# Mutating a minibinder against enoyl-CoA hydratase

Target, enoyl-CoA hydratase: MWRNLSIPVIASLHGMCFGGGFQIALGADFRFATPDTKLSIMEAKWGLIPDMGITVPARELMRADVLKELTMTARIFSATEGVQYGCVTRTCADPTAEAVKLAEEIIEKSPDMIASAKDLFNQTHAQGTEKMALDLETELQKKIMAEMAKTGGFLQPPK

Starting binder: QLRIVIPPRRIRRRTEDGRESEVLVPEITNEPADENDGEEEDTREITAGNIKMTVRFVEEDEELAEEFVDLVKRLL

Predicted structure:
């Protein structure tokens, strides 16, 4: 899944995003969509459950009662509704252009910090106690600082 | 079967210390099958269970396109 990459993934959605397409999109870190993009957890139409990894990202993003309704009915919903449900980050007229803008902001930052932030929230959201989460924050920050020291990337005081 | 089109897009910059920052921006949509789809040079087909996916590339870099196809196959 894109979730496991050390680099961010910003999915751009338009038209229709059903079944396997929706499950793949949920593996991205962000989902930008046109407001009228049609979404569905559509597998119930064929008597199947979604089995392309939906449960991992969906439990982080969406309420269980919404997931059950969408899965059990296979109903089509809009990306505007998807924002309310938690599975769409935002809607916009040109989601690819907005995704590129966000990507351009992200690549201005340290790649070590970006990779660690993705890892931090992916790990702590799915599992762990408060102590484990706080320990992971510290450990990843120490790793970032150690890498900066090797490469000289943090030689000036932050402003 | 609905078709899934995932054209890869990679946004990257070399940092001041020589490392690369990257972000992937895939476009994902279901499209109806089209009589010309099997002959398009910049597409690849991926089958996952009962679902066929077509990946369309927006980049001219063949190596990037193949890396992205391999990545999608691992997700399935």
């Amino acid at each position: 899944m894109w979730r496991n990459l050390s680099i961010p993934v910003i999915a751009s959605l338009h038209g229709m995003c059903f079944g396997g397409g929706f499950q793949i999109a949920l593996g991205a870190d962000f989902r930008f969509a046109t407001p009228d993009t049609k979404l569905s957890i559509m597998e119930a139409k064929w008597g199947l459950i979604p089995d392309m990894g939906i449960t991992v990202p969906a439990r982080e993003l969406m309420r269980a009662d919404v997931l059950k309704e969408l899965t059990m009915t296979a109903r089509i919903f809009s990306a505007t509704e998807g924002v309310q449900y938690g599975c769409v980050t935002r809607t916009c007229a040109d989601p690819t252009a907005e995704a590129v803008k966000l990507a351009e902001e992200i690549i201005e930052k340290s790649p070590d910090m970006i990779a660690s932030a993705k890892d931090l929230f992916n790990q702590t959201h799915a599992q762990g106690t408060e102590k484990m989460a706080l320990d992971l924050e510290t450990e990843l920050q120490k790793k970032i600082m150690a890498e900066m020291a090797k490469t000289g990337g943090f030689l000036q005081p932050p402003k | 079967q609905l078709r899934i089109v995932i054209p890869p897009r990679r946004i990257r910059r070399r940092t001041e210390d020589g490392r690369e920052s990257e972000v992937l921006v895939p476009e994902i949509t279901n499209e109806p099958a089209d009589e010309n789809d099997g002959e398009e040079e910049d597409t690849r087909e991926i089958t996952a269970g009962n679902i066929k996916m077509t990946v369309r590339f927006v980049e001219e870099d063949e190596e990037l396109a193949e890396e992205f196809v391999d990545l999608v196959k691992r997700l399935l």

All structures and binding effects here were computed, not measured.

## Step 1: R13→L, E20→R, E27→D

Binder R13 packed against target I107 and hydrogen-bonded to its backbone, E20 grazed target P111, and E27 hydrogen-bonded to target T96. Once these mutations were introduced, the predicted interaction weakened sharply. No reliable pose emerged, perhaps partly because leucine cannot make arginine's side-chain hydrogen bond. The starting binder remained the baseline.

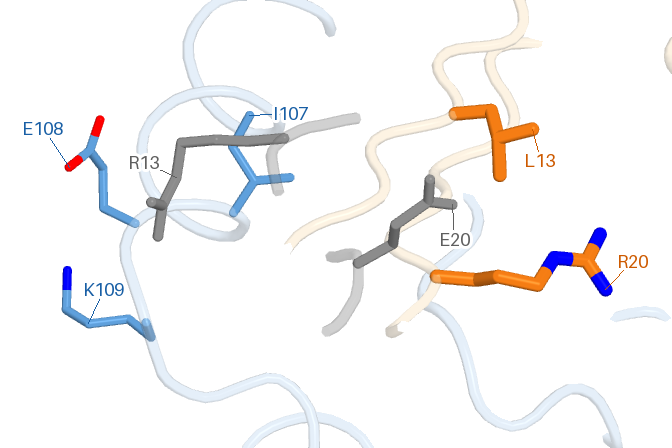
R13→L and E20→R near target I107, E108 and K109, with old side chains gray, new ones orange and target residues blue. Each close-up shows one of several predicted models, with close polar atoms joined by dashes; the text counts only contacts that most of the models share.

## Step 2: Q1→G, E22→S, T29→V, N30→M

Q1 had no lasting contact, and E22 lay against target I7. On the third strand, T29 hydrogen-bonded to the backbone of target H14 and M16, and N30 to that of M16 and F18. These mutations seemed to leave predicted affinity higher, and became part of the baseline. The hydrogen bonds disappeared, but V29 still touched target H14 and M30 covered M16, C17 and F18, suggesting that this patch suits nonpolar side chains.

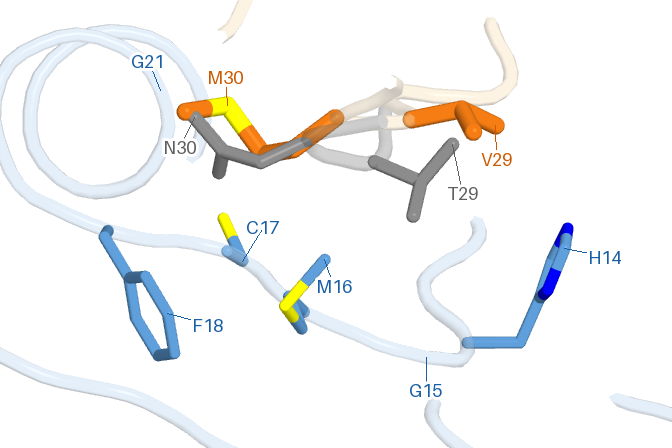
N30→M and T29→V beside target H14, M16, C17 and F18.

## Step 3: I4→F, S22→A, A48→G

I4 rested on target G20 and G21, S22 brushed target I7, P8 and I107, and A48 had no regular partner. With these mutations, affinity was expected to fall steeply, and they were dropped. The complex could not be placed confidently. Glycines let a side chain approach the backbone closely, so a rigid ring may have lacked room.

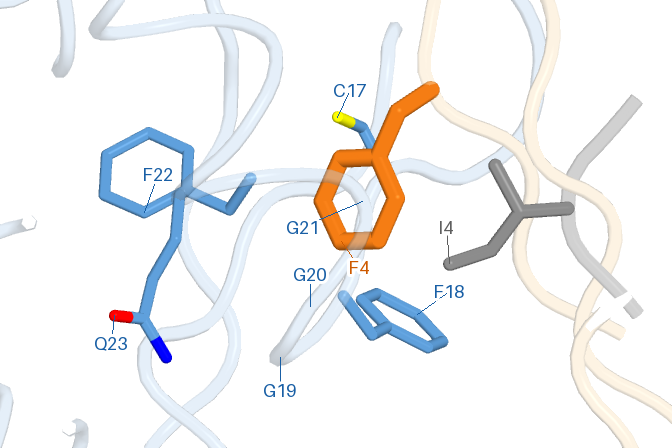
I4→F near target F18, G20 and G21.

## Step 4: M30→D, A48→L, M53→I

M30 covered target M16, C17 and F18, M53 skimmed target M52, and A48 made no stable contact. Once these changes were made, the modelled interaction became much weaker. The variant had no dependable pose and was discarded. Putting a charge on that nonpolar patch was a plausible cost.

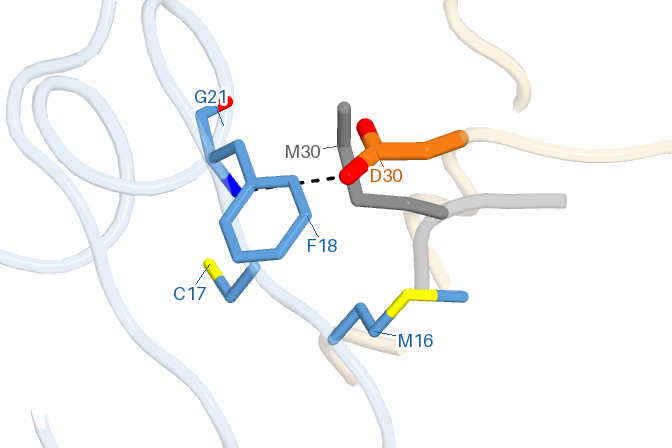
M30→D beside target M16, C17 and F18.

## Step 5: S21→D, S22→D, M30→Q, L75→N

S21 hydrogen-bonded to target I107 and touched P111, while S22 and M30 sat as before. Helix residue L75 grazed target D51, M52 and G53. The set appeared to leave predicted affinity far lower and was rejected. No convincing pose formed, possibly because adjacent aspartates faced a largely hydrophobic surface while position 30 turned polar.

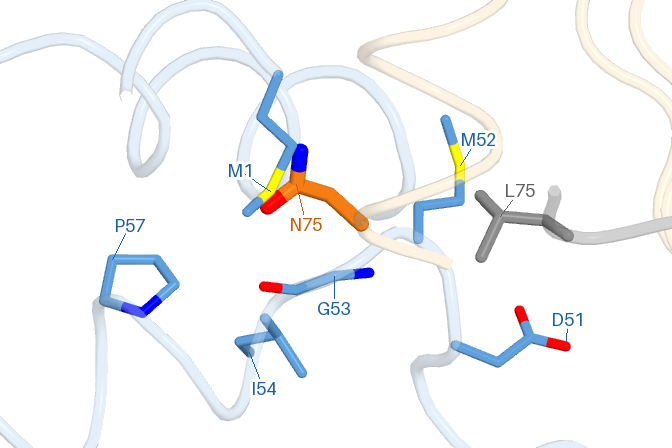
L75→N near target M1, D51, M52 and G53.

## Step 6: E20→I, L24→Q, E27→Q, F68→Y

L24 packed against target I7 and V9 and paired its backbone with P8 and I10. E20 and E27 touched the target lightly, and F68 had no steady contact. With these substitutions, computed affinity decreased greatly, so the baseline stood. The pose was uncertain, though glutamine at 24 would probably cover those aliphatic neighbours poorly.

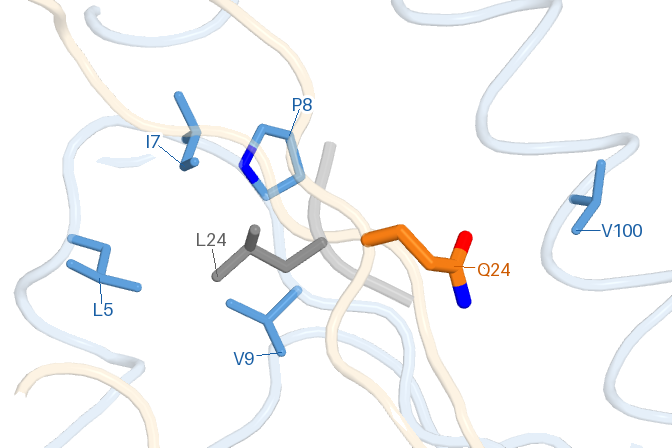
L24→Q near target I7, P8 and V9.

## Step 7: I6→Y, T15→M, E27→Y, L75→H

I6 contacted target W2 and I24, T15 contacted target P111, and E27 and L75 made glancing contacts. Once these mutations were in, the predicted interaction weakened severely, and none was kept. No trustworthy pose was found, and the added bulk offered only a tentative explanation.

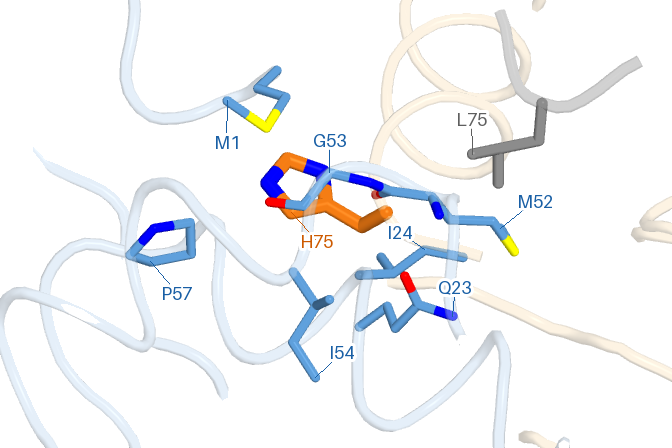
L75→H near target M1, M52 and G53.

## Step 8: V58→I, L71→I, V72→I, L75→N

In the helix, L71 touched target M1, V72 grazed target I24, and L75 skimmed the region around target M52. V58 had no persistent contact. The combination seemed to leave predicted affinity about where it was, and was not adopted. I71 met target W2 and L5, I72 met W2, and N75 hydrogen-bonded to the M1 backbone. Asparagine at 75 was thus tolerable here, pointing toward the other mutations in step 5.

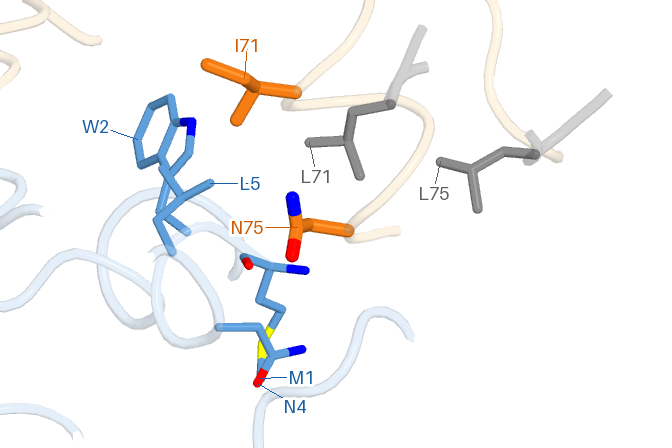
L75→N and L71→I beside target M1, W2 and L5.

## Step 9: I4→A, R12→N, E67→D, L71→V

I4 lay on target G20 and G21, and L71 on target M1, while R12 and E67 brushed target I107 and L5, respectively. With these mutations, affinity was predicted to drop heavily, and they were set aside. There was no credible pose. All four side chains shrank, which may have removed needed packing.

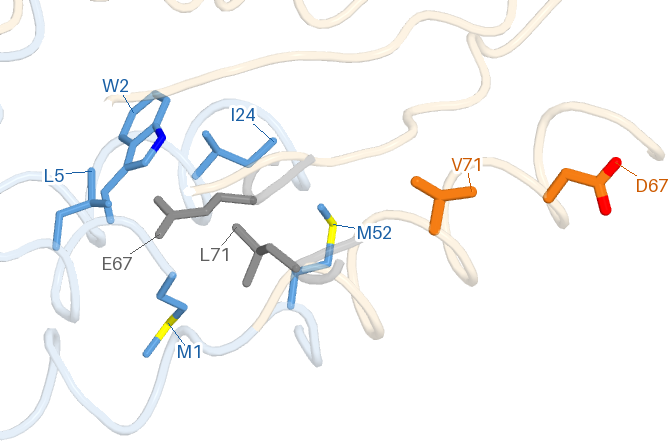
L71→V and E67→D near target M1, W2 and L5.

## Step 10: P26→L, I51→P, F68→M

P26 packed against target W2, V9 and A11, with a backbone hydrogen bond to S12. I51 grazed target L48, and F68 lacked a steady partner. Once these mutations were introduced, the modelled interaction strengthened, giving a new baseline.

L26 added a backbone hydrogen bond to target I10. Unlike proline, leucine has an amide hydrogen to donate, which likely improved strand pairing. P51 reached target W46 and M68 reached W2, so credit could not be assigned singly. Binder R13 also gained a salt bridge to target E108, and N50 a hydrogen bond to target D51.

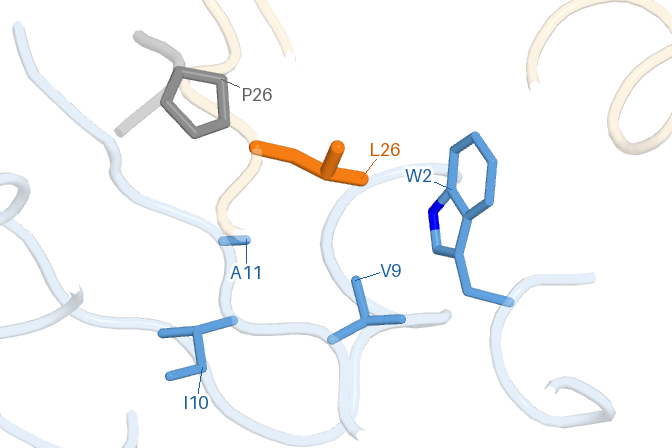
P26→L beside target W2, V9, I10 and A11.

## Step 11: S21→A, R56→T, L71→I

S21 hydrogen-bonded to target I107 and touched P111, L71 packed against target W2 and L5, and R56 had no lasting contact. These changes appeared to leave predicted affinity much lower and were abandoned. The binder adopted a different pose, with T56 pairing with the backbone of target I10 and A21 lacking serine's hydrogen bond. Threonine favors strands and may have encouraged a competing pairing.

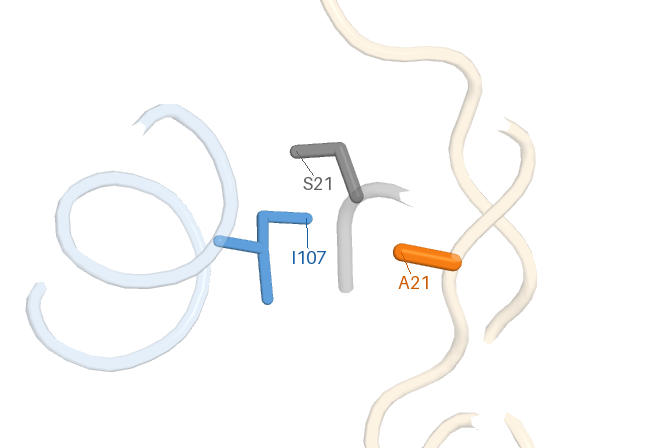
S21→A beside target I107.

## Step 12: S22→N, N50→G, L75→T

S22 brushed target I7, loop residue N50 hydrogen-bonded to target D51, and L75 touched target M1. With these mutations, affinity was expected to decrease, so the baseline held. N22 packed against target I7 and T75 stayed on M1, but G50 lost the D51 bond, a possible contributor.

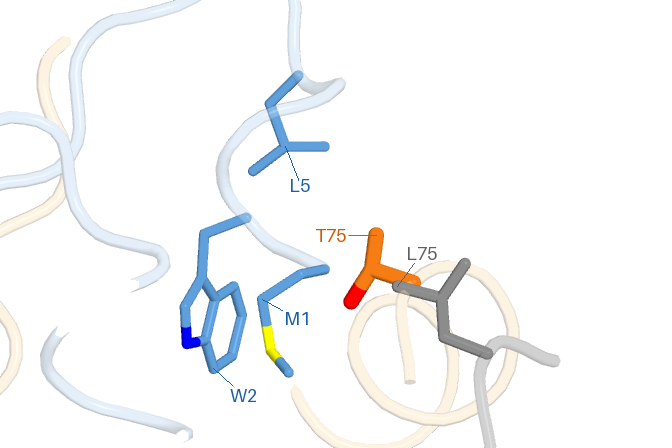
L75→T beside target M1, W2 and L5.

## Step 13: N50→G, M68→V, L71→I

N50 bonded to target D51, M68 touched target W2, and L71 touched W2 and L5. Once these were replaced, the predicted interaction persisted essentially unaltered, as did the baseline. G50 lost its contact, V68 kept target W2, and I71 added M1. Either the D51 bond mattered little here or helix packing offset its loss.

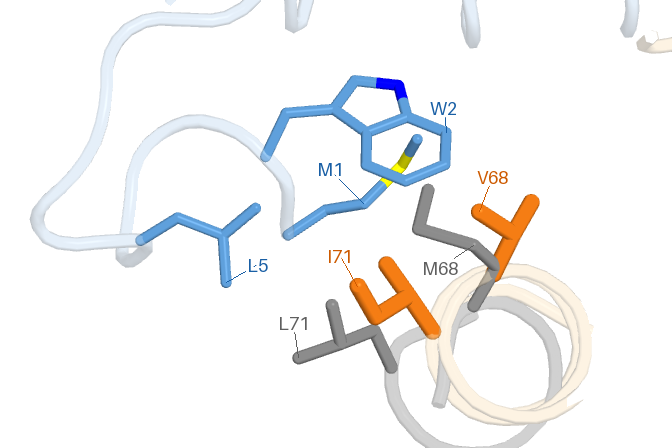
L71→I and M68→V beside target M1, W2 and L5.

## Step 14: V23→A, L26→Q, N50→D

V23 nestled among target P8, I10, A103, I106 and I107. L26 covered target W2 and V9, and N50 bonded to target D51. The trio seemed to leave computed affinity far lower and was rejected. No firm pose resulted. Alanine could have left a cavity, glutamine brought polarity to a hydrophobic site, and aspartate may have repelled target D51.

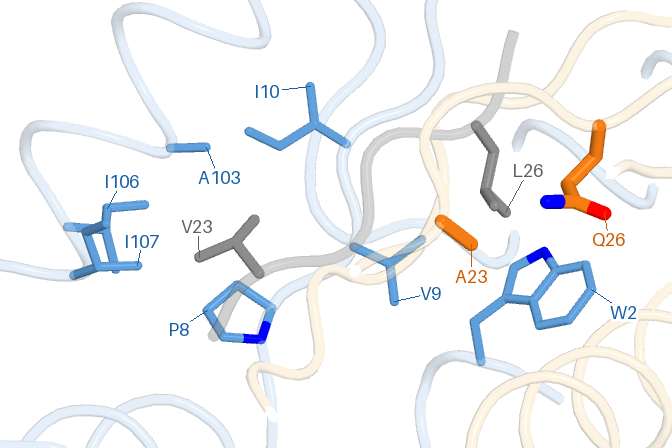
V23→A and L26→Q near target W2, V9, I10 and I106.

## Step 15: T15→L, N50→G, L75→T

T15 touched target P111, N50 bonded to target D51, and L75 touched target M1. With these mutations, predicted affinity decreased, and they were not kept. L15 retained its contact and T75 hydrogen-bonded to the target M1 backbone. G50 again lost D51, although step 13 suggested that this alone need not be costly.

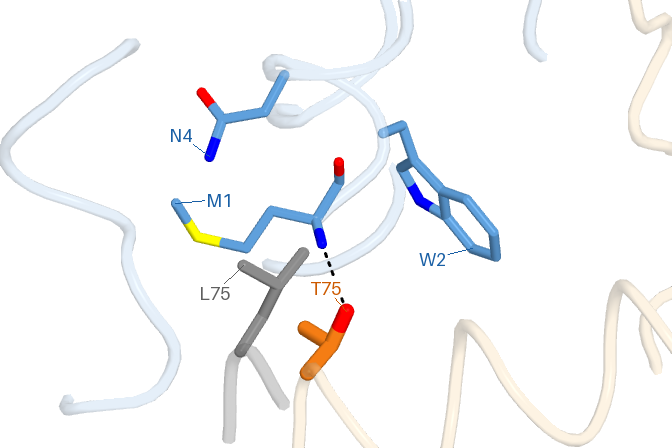
L75→T beside target M1, W2 and N4.

## Step 16: E60→A, L71→I, L75→T

Loop residue E60 had no stable contact, L71 packed against target W2 and L5, and L75 against M1. Once these mutations were introduced, the predicted interaction strengthened, and the variant became the baseline. I71 covered all three target residues, while T75 both touched M1 and hydrogen-bonded to its backbone. Binder N50 added a backbone hydrogen bond to target D51, and A60 made no steady contact. Both helix mutations had appeared in unsuccessful variants, so any benefit probably depended on context, perhaps including retention of N50.

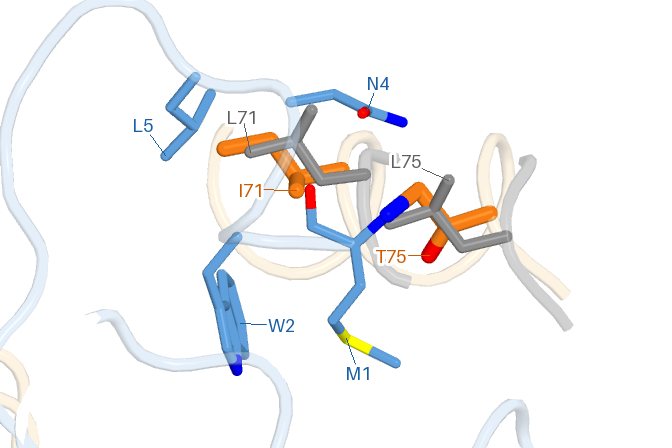
L71→I and L75→T beside target M1, W2 and L5.

## Step 17: I11→V, S21→A, E45→Q

I11 lay on target V100 and A103, S21 hydrogen-bonded to target I107, and E45 had no regular partner. These mutations appeared to leave modelled affinity roughly unchanged and were not adopted. V11 shifted to target A103 and E104, and A21 kept packing against I107 and P111. Serine's hydrogen bond therefore looked dispensable, making R56→T the likelier cause in step 11.

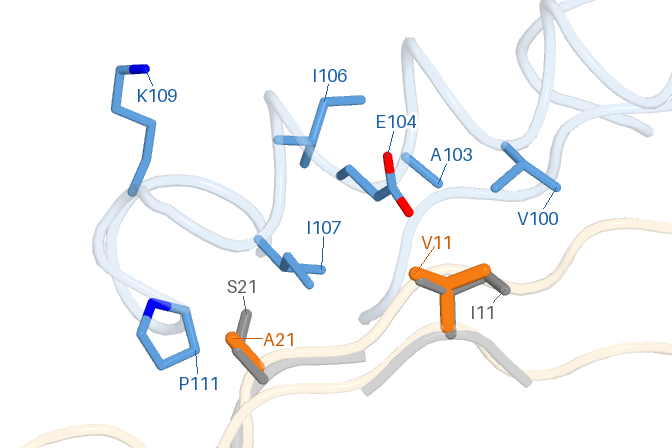
S21→A and I11→V beside target A103, E104, I107 and P111.

## Step 18: G49→N, N50→G, M68→V, V72→I

G49 grazed target D51 and M52, N50 hydrogen-bonded to D51, and M68 and V72 touched target W2. With these mutations, affinity was predicted to decrease greatly, so the baseline stayed. N49 took over bonding to target D51 and both helix positions kept W2, but binder P51 lost target L48 and F57 lost W2. Moving the glycine may have reshaped the loop, though the contacts did not fully explain so large a fall.

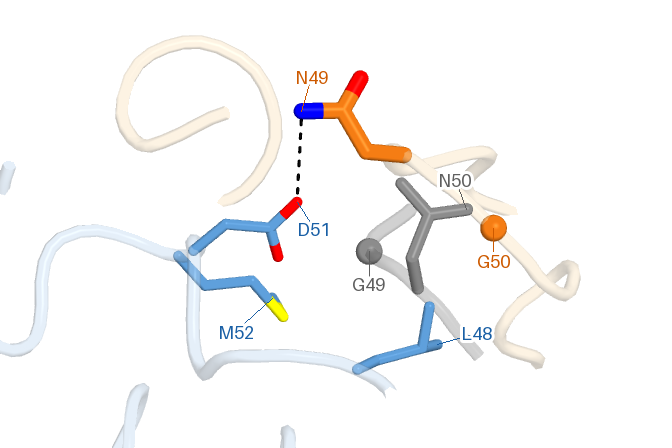
N50→G and G49→N beside target L48, D51 and M52.

## Step 19: V5→D, I11→V, E66→R

I11 packed against target V100 and A103, while V5 and E66 had no lasting contacts. Once these mutations were made, the computed interaction weakened drastically, and they were discarded. No reliable pose remained. Since I11→V had been tolerated in step 17, the charge changes were more suspect, particularly aspartate, which could destabilize the first strand.

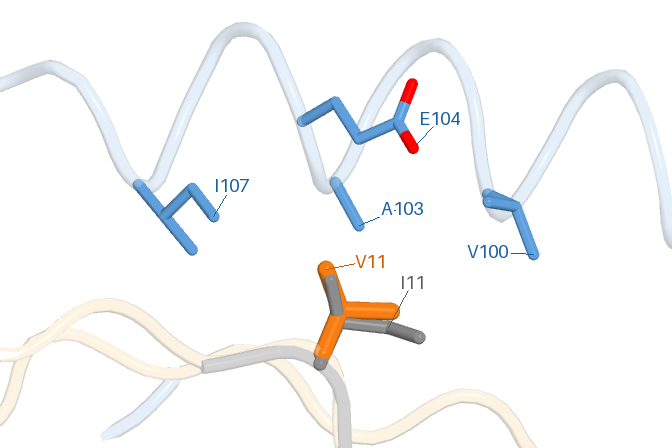
I11→V beside target V100, A103 and E104.

## What this target wants from a binder

The best design came from step 16 and carried the mutations of steps 2, 10 and 16. It was predicted to bind far better than the start, with a confidently modelled interface.

Final binder: GLRIVIPPRRIRRRTEDGRESSVLVLEIVMEPADENDGEEEDTREITAGNPKMTVRFVEADEELAEEMVDIVKRTL

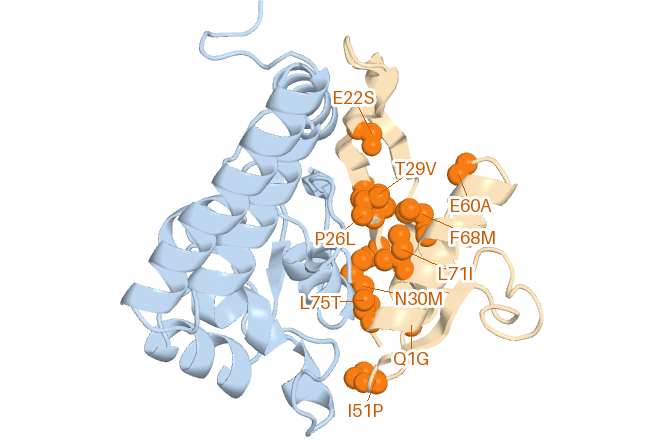
The final complex, with the target pale blue, the binder pale orange and mutated side chains as orange spheres.

The predictions favored a binder strand whose positions 24, 26 and 28 paired with the backbone of target P8, I10 and S12. Hydrophobic side chains suited this strand: V23 between the target's strand and helix, L24 and L26 over target V9, I28 against target L13, I24 and A25, and M30 on target M16, C17 and F18. Nearby, isoleucine at 4 fitted against target G21.

Binder F57, M68, I71 and V72 gave target W2 a nonpolar surround, with small, polar T75 bonding to the M1 backbone. At the edges, the preferred design paired R13 and R19 with target E108 and D112, and N50 with target D51.

Because mutations always came in groups, the cautions are inferences. The predictions disfavored variants with aspartate or glutamine at 30, glutamine at 24 or 26, a smaller residue at 23, a much larger or smaller one at 4, or aspartate facing target D51. Even positions without target contacts, such as 5 and 56, seemed to warrant care.